The binder covers a surface of a Spirosomataceae nucleotidyltransferase where a helix with exposed hydrophobic side chains lies beside strands and loops rich in aspartate.

Target sequence: MHTRTINIIRNYFRNKPVRKAYIFGSYARNEQSKDSDLDILVDIDSNENVSLFEFGRMLEDLKELLKVDIDLVAEDGLSKHIKPFIDKDKILIYER

The starting design is a helical minibinder of 82 residues: MKLTARQRLNRLFAKLFRRPRKVFGVLMRKVMKELPGKVTDDDFAQALIEVVNEKGNKDLSNEELAELALEKLREVARRKAQ

A model of the two together, with the target as the first chain:
């Protein structure tokens, strides 16, 4: 994945209620096509009361900044069935 | 144990199919523009889950699915305004 893209994501999350952000999926495996979503997993600060609308704002902001389709996933509430697949290939890109 | 709206959507989104998450983004933009402050997280989640479950297998675009969910949310907003 392009270093400029990572830096844009890191700078974006600095003032958000996000403790950690990871990429996963095809971008993390270097298997992306031009039509692939950029899959981002976020660890939302549990001390913050983040609404769906605040979460949706982050999704839309990232789409606008990066000009690609974004798949933004919050770590809280991930099913135990899916979590191991994400954990297997995720790459930490931001940590507060 | 009762799940929050975000947890319910995360479970829907955690499936290998990405379509519900794409519809979420389109719907969120529409709601922020047309219904700011008029519906709750639970209202939003319910409308999206219903449309994806009822119509997600149909030959409808993400925009069309989002519009169906928006209509549900318009009705919710009208009822709350009474």
């Amino acid at each position: 994945m392009h270093t400029r893209t990572i830096n844009i994501i890191r700078n974006y999350f600095r003032n958000k209620p996000v403790r950690k952000a990871y990429i996963f999926g095809s971008y993390a495996r270097n298997e992306q096509s031009k039509d692939s979503d950029l899959d981002i997993l976020v660890d939302i600060d549990s001390n913050e009361n983040v609404s769906l609308f605040e979460f949706g704002r982050m999704l839309e902001d990232l789409k606008e900044l990066l000009k690609v389709d974004i798949d933004l996933v919050a770590e809280d509430g991930l099913s135990k069935h899916i979590k191991p697949f994400i954990d297997k290939d995720k790459i930490l890109i931001y940590e507060r | 144990m009762k799940l929050t709206a975000r947890q319910r959507l995360n479970r829907l989104f955690a499936k290998l199919f990405r379509r519900p998450r794409k519809v979420f983004g389109v719907l969120m933009r529409k709601v922020m523009k047309e219904l700011p402050g008029k519906v709750t997280d639970d209202d939003f989640a319910q409308a999206l889950i219903e449309v994806v479950n009822e119509k997600g297998n149909k030959d409808l675009s993400n925009e069309e699915l989002a519009e169906l969910a928006l209509e549900k949310l318009r009705e919710v907003a009208r009822r709350k305004a009474q």

All structures here are computed models, and the binding outcomes are predictions drawn from them, not measurements. Each trial alters the parent sequence, meaning the best design so far.

## Trial 1

What follows from K22->Q and V31->M in binder helix 2? Predicted affinity falls sharply. In the parent sequence, K22 forms salt bridges with target D37 and D69, while V31 rests against target F53. The variant cannot be placed reliably, and either the lost charge or the longer methionine could be responsible.

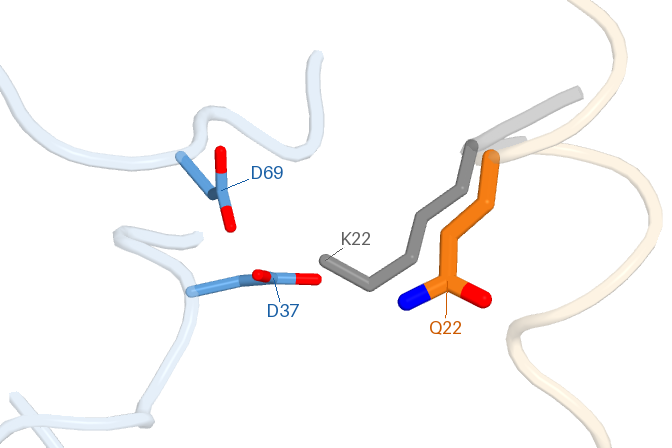
K22->Q is shown with the old side chain gray, the new one orange, and target D37 and D69 blue. Each close-up shows one of several predicted models, with close polar atoms joined by dashes; the text goes by what most predictions agree on, which may be fewer bonds.

## Trial 2

How do R11->Q, F24->L and D41->V, spread over three helices, fare? The calculation strongly disfavors them. Binder R11 only grazes the target, but F24 lies against target F55, G56 and L59, and D41 hydrogen-bonds to the backbone of target L52. Leucine is smaller and valine's side chain cannot make that bond, though without a dependable model neither explanation is established.

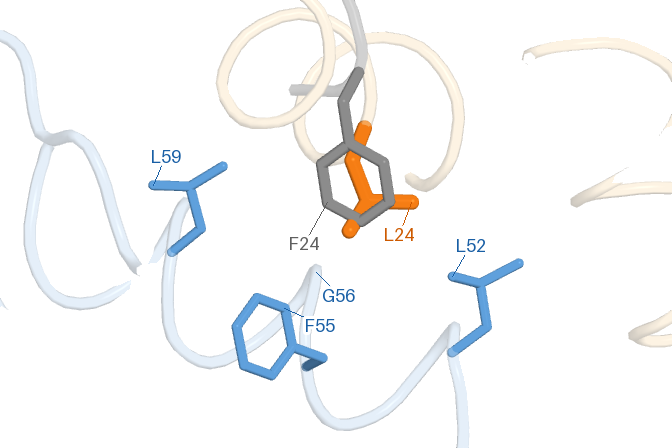
F24->L appears with target L52, F55, G56 and L59.

## Trial 3

What about K22->R with F24->H? The variant is expected to be a much weaker binder, and its position on the target is uncertain. Arginine keeps the positive charge, so suspicion falls on the polar histidine replacing a ring in a hydrophobic patch, but neither substitution is tested alone.

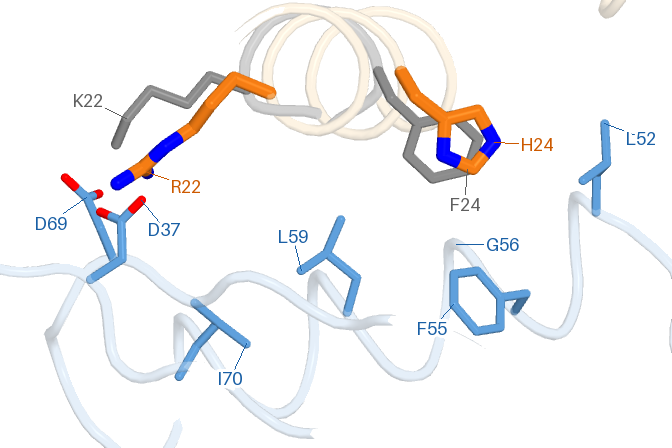
F24->H and K22->R are overlaid on the earlier pose, with target D37, F55, L59 and D69.

## Trial 4

What do R18->A and V31->L do in helix 2? They are predicted to weaken binding. Alanine cannot replace binder R18's salt bridges to target D37, D39 and D71, a plausible cost. Leucine might also fit differently against target F53, but no trustworthy complex emerges.

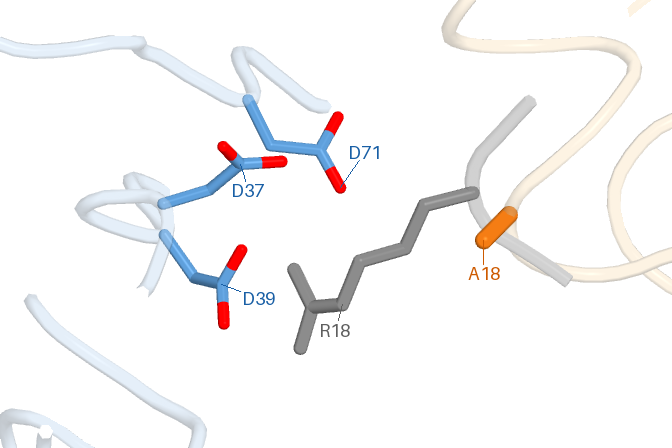
R18->A is drawn with target D37, D39 and D71.

## Trial 5

Does D41->N, alone in helix 3, matter? Predicted affinity drops steeply. Binder D41 accepts a backbone hydrogen bond from target L52 at the start of a helix, where negative charge is generally welcome. Asparagine is similar in size but neutral, suggesting that charge matters, although the variant's contacts are unresolved.

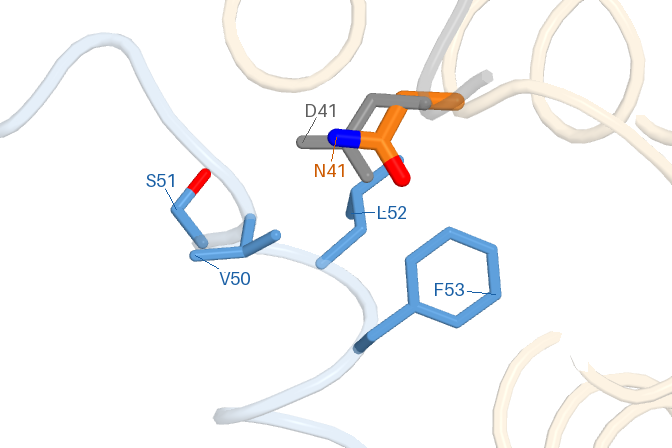
D41->N is shown beside target V50, S51, L52 and F53.

## Trial 6

What happens with M28->Y in helix 2 and D41->E in helix 3? The calculation strongly favors the pair, and both enter the parent sequence.

Binder E41 keeps its charge and reaches farther, hydrogen-bonding to target S51 and the backbone of both L52 and F53. Where M28 touched target L52, F53 and G56, Y28 lies along F53, G56, R57 and E60 and bonds to the F53 backbone. These gains appear to outweigh lost packing by binder F24, V31 and M32, though the credit cannot be divided.

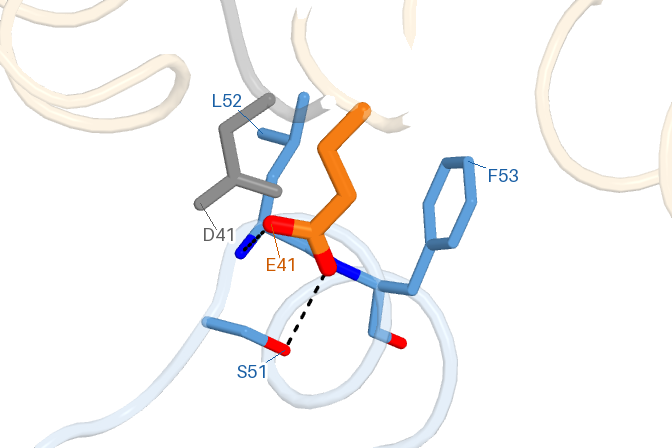
D41->E appears with target S51, L52 and F53.

## Trial 7

How does the design respond to R21->Q and E41->T? It is expected to be a weaker binder. Q21, in helix 2, touches target F55, L72 and V73 but lacks arginine's salt bridge to D71. The short T41 loses glutamate's hydrogen bonds and contacts only target F53. The binder also shifts, and its R18 loses salt bridges to target D39 and D71, so several losses may contribute.

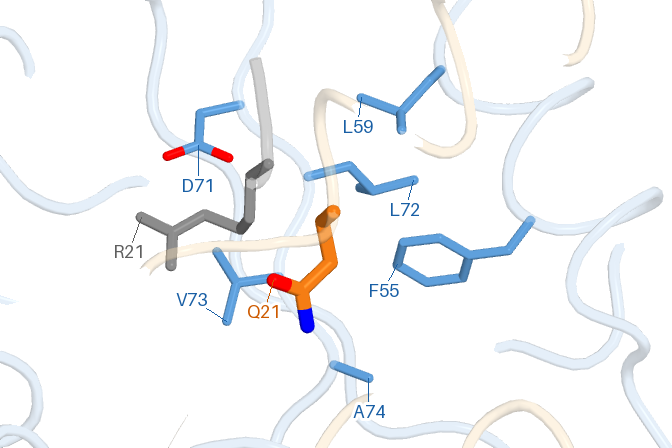
R21->Q is drawn with target F55, D71, L72 and V73.

## Trial 8

What comes of A14->S and K15->A in helix 1, with F44->N in helix 3? They are predicted to weaken binding greatly. Binder A14 and K15 only brush the target, whereas F44 sits against target L52 and F53. Losing that hydrophobic ring is the likeliest cause, though the variant has no reliable bound arrangement to inspect.

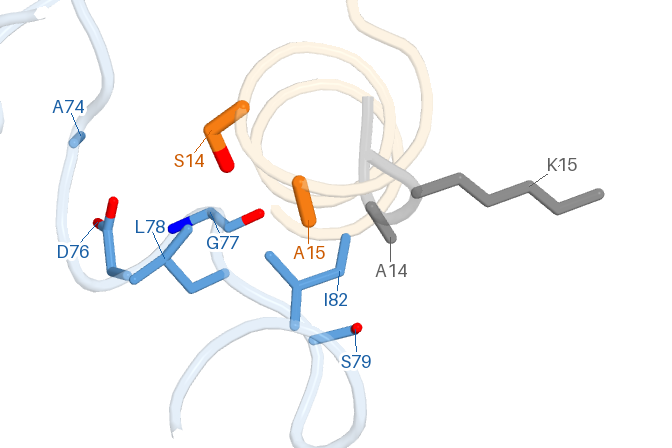
A14->S and K15->A are overlaid on the earlier pose, with target G77, S79 and I82.

## Trial 9

What does the charge reversal K22->E do? Predicted affinity falls. A salt bridge to target D37 gives way to two neighboring negative charges, which probably repel each other.

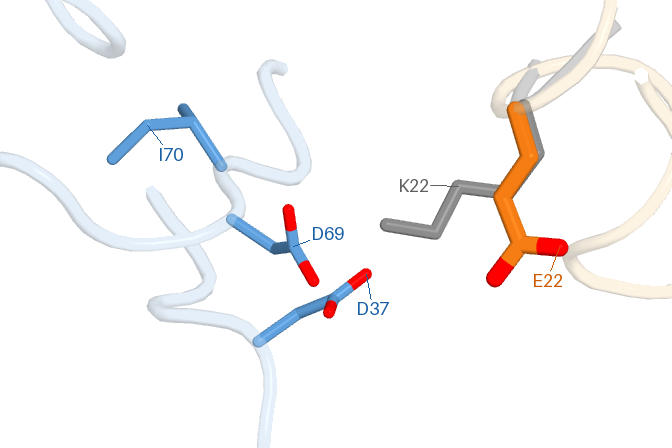
K22->E is shown with target D37, D69 and I70.

## Trial 10

How does L16->Y in helix 1 fare? It is favored by the calculation and carried forward. Binder L16 scarcely reaches target I82, and Y16 makes no lasting target contact. Binder F24 regains its contact with target F55, so the effect may be indirect; the tyrosine's own contacts do not explain it.

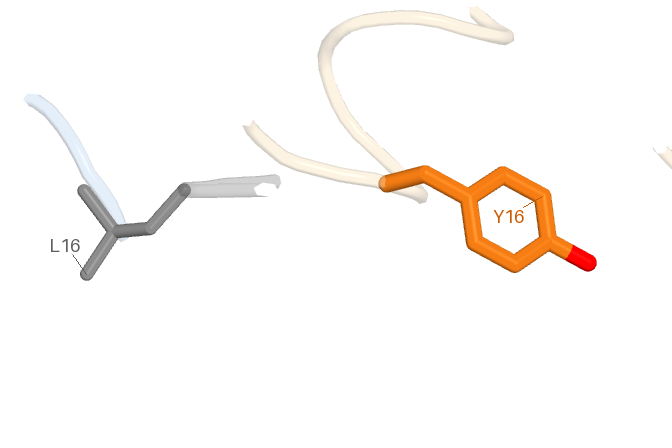
L16->Y is shown with the old binder overlaid on the new pose.

## Trial 11

What about G25->K in helix 2 and N57->D in a loop? Predicted affinity is essentially unchanged, and the parent sequence stays. Glycine hardly meets the target, while K25 forms a salt bridge with target D37, touches L59 and bonds to the I70 backbone. Binder F24 loses target F55, perhaps offsetting those gains. Position 57 has no steady target contact either way.

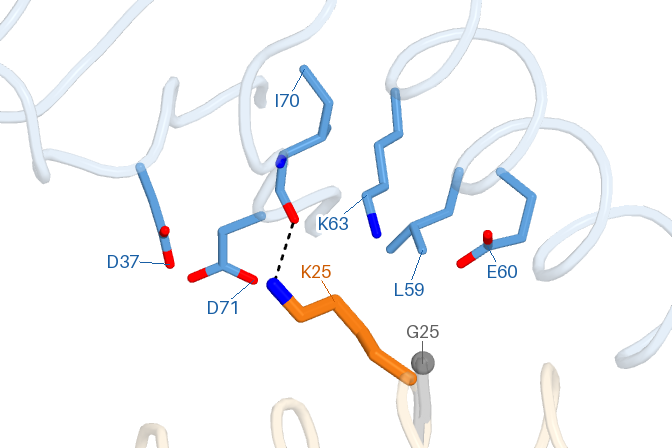
G25->K appears with target D37, L59 and I70.

## Trial 12

What follows from Q7->E, A45->V and N62->P, in helices 1, 3 and 4? They are predicted to strengthen binding, and all join the parent sequence. The larger V45 nestles against target L52, which alanine only skimmed, while positions 7 and 62 still make no stable target contact. Fuller hydrophobic packing is a plausible but unisolated cause, and the gain comes despite binder R21 losing its salt bridge to target D71.

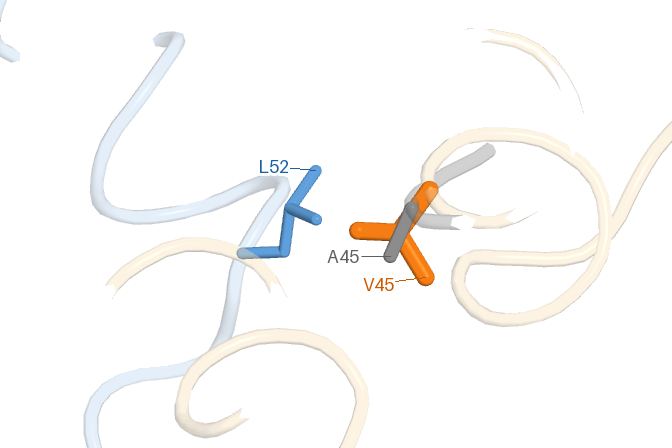
A45->V is drawn beside target L52.

## Trial 13

How do R18->P in helix 2 and G37->E in a loop fare? The calculation heavily disfavors them. Proline cannot keep R18's salt bridges to target D39 and D71 and may distort the helix. Binder G37 has no regular target contact, but replacing it could strain the loop. The modeled complex is too uncertain to separate these effects.

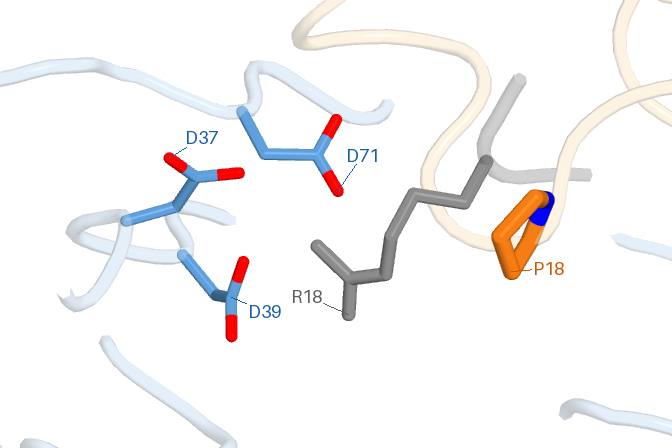
R18->P is overlaid on the earlier pose, with target D37, D39 and D71.

## Trial 14

What does R21->S do alone? A much weaker binder is expected. R21 hydrogen-bonds to the backbone of target L72 and leans on V73, and serine appears too short to do either. Binder R6 also loses its packing against target V50 and S51, and binder N10 its hydrogen bond to target D76.

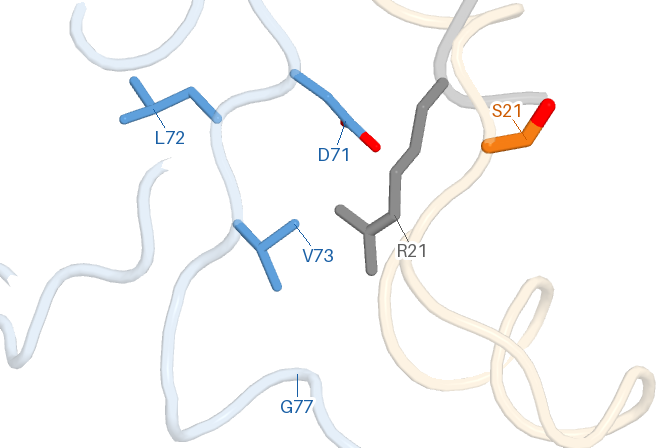
R21->S appears with target D71, L72 and V73.

## Trial 15

And G25->N? Predicted affinity falls a long way. N25 gains contact with target L59, but binder R6 and N10 lose the same contacts as in trial 14. Since lysine was tolerated here in trial 11, size alone is an unlikely cause; asparagine may instead alter how helix 1 sits.

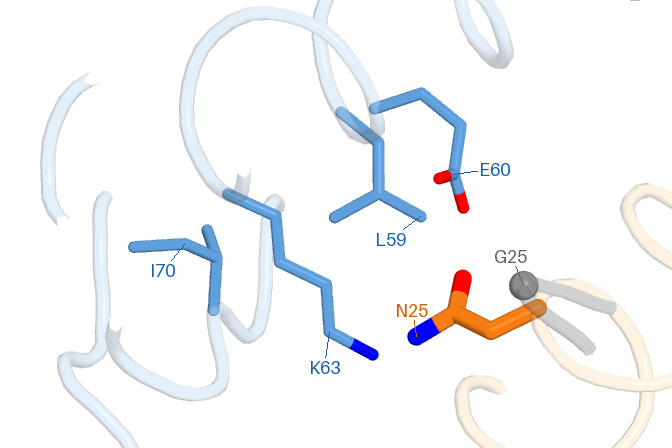
G25->N is shown with target L59, E60 and K63.

## Trial 16

Does K55->G in helix 3 make a difference? Predicted affinity stays about level, and the substitution is not kept. Neither residue steadily contacts the target, which fits the result.

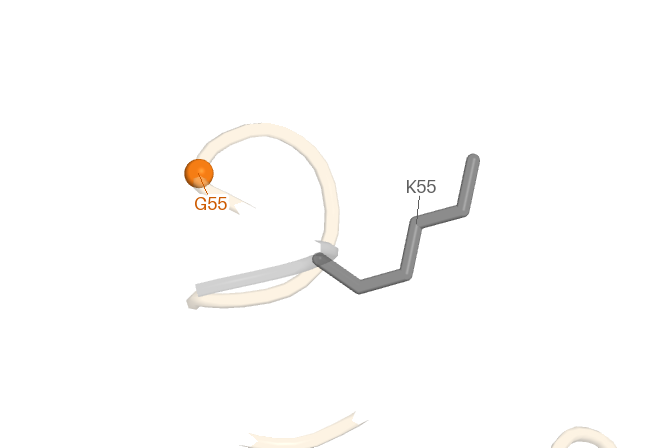
K55->G is shown with the old binder overlaid on the new pose.

## Trial 17

What happens with R6->N in helix 1 and G25->Y in helix 2? Together they are predicted to weaken binding severely. R6 grips target V50, S51 and L52 and forms a salt bridge with D76, whereas N6 touches only G77. Y25 lies against target L59, E60 and K63 and hydrogen-bonds to E60. These and other new contacts apparently cannot offset losing R6 and the links from binder N10 and R18 to target D76 and D39, though either substitution may contribute.

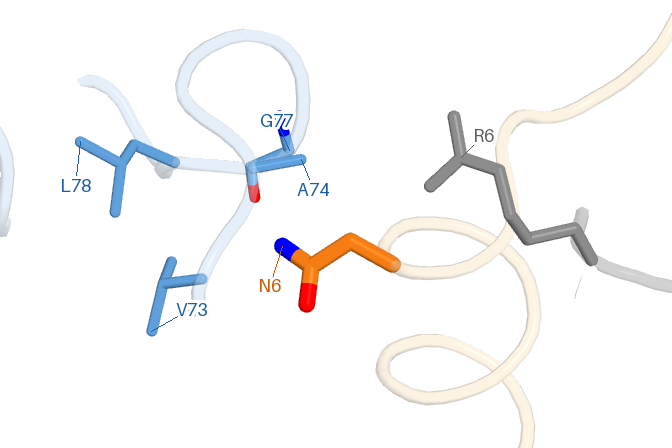
R6->N appears with target V73, A74, G77 and L78, with the old binder overlaid on the new pose.

## The resulting design

The best design comes from trial 12 and carries Q7->E, L16->Y, M28->Y, D41->E, A45->V and N62->P. It is expected to be a far stronger binder than the start, and its interface is modeled with confidence.

Final sequence: MKLTARERLNRLFAKYFRRPRKVFGVLYRKVMKELPGKVTEDDFVQALIEVVNEKGNKDLSPEELAELALEKLREVARRKAQ

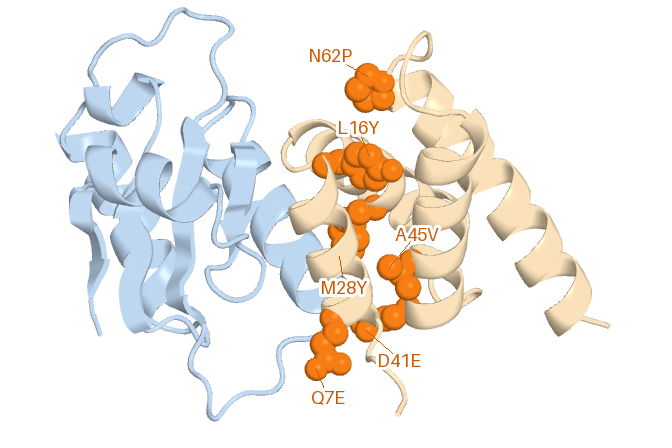
The final complex shows the target in pale blue and the binder in pale orange, with substituted side chains as orange spheres.

## What this target wants

The predictions favor hydrophobic cover for the target helix around L52 and F53, supplied by binder F24, Y28, F44 and V45. At that helix's start they favor an acidic residue at binder position 41, with glutamate in the best design. Y28, E41 and V45 each arrived alongside other substitutions, so their individual value is inferred.

Around this patch, the predictions favor long, positive binder side chains: R6 toward target D76, R18 toward D39 and D71, K22 toward D37, and R21 reaching the L72 backbone. They disfavor neutralizing binder position 41, shortening R21, making position 22 acidic or placing asparagine at 25, and probably also replacing the phenylalanines at 24 and 44. Added contacts at position 25 bring no predicted gain in these trials, where each variant gives up contacts elsewhere.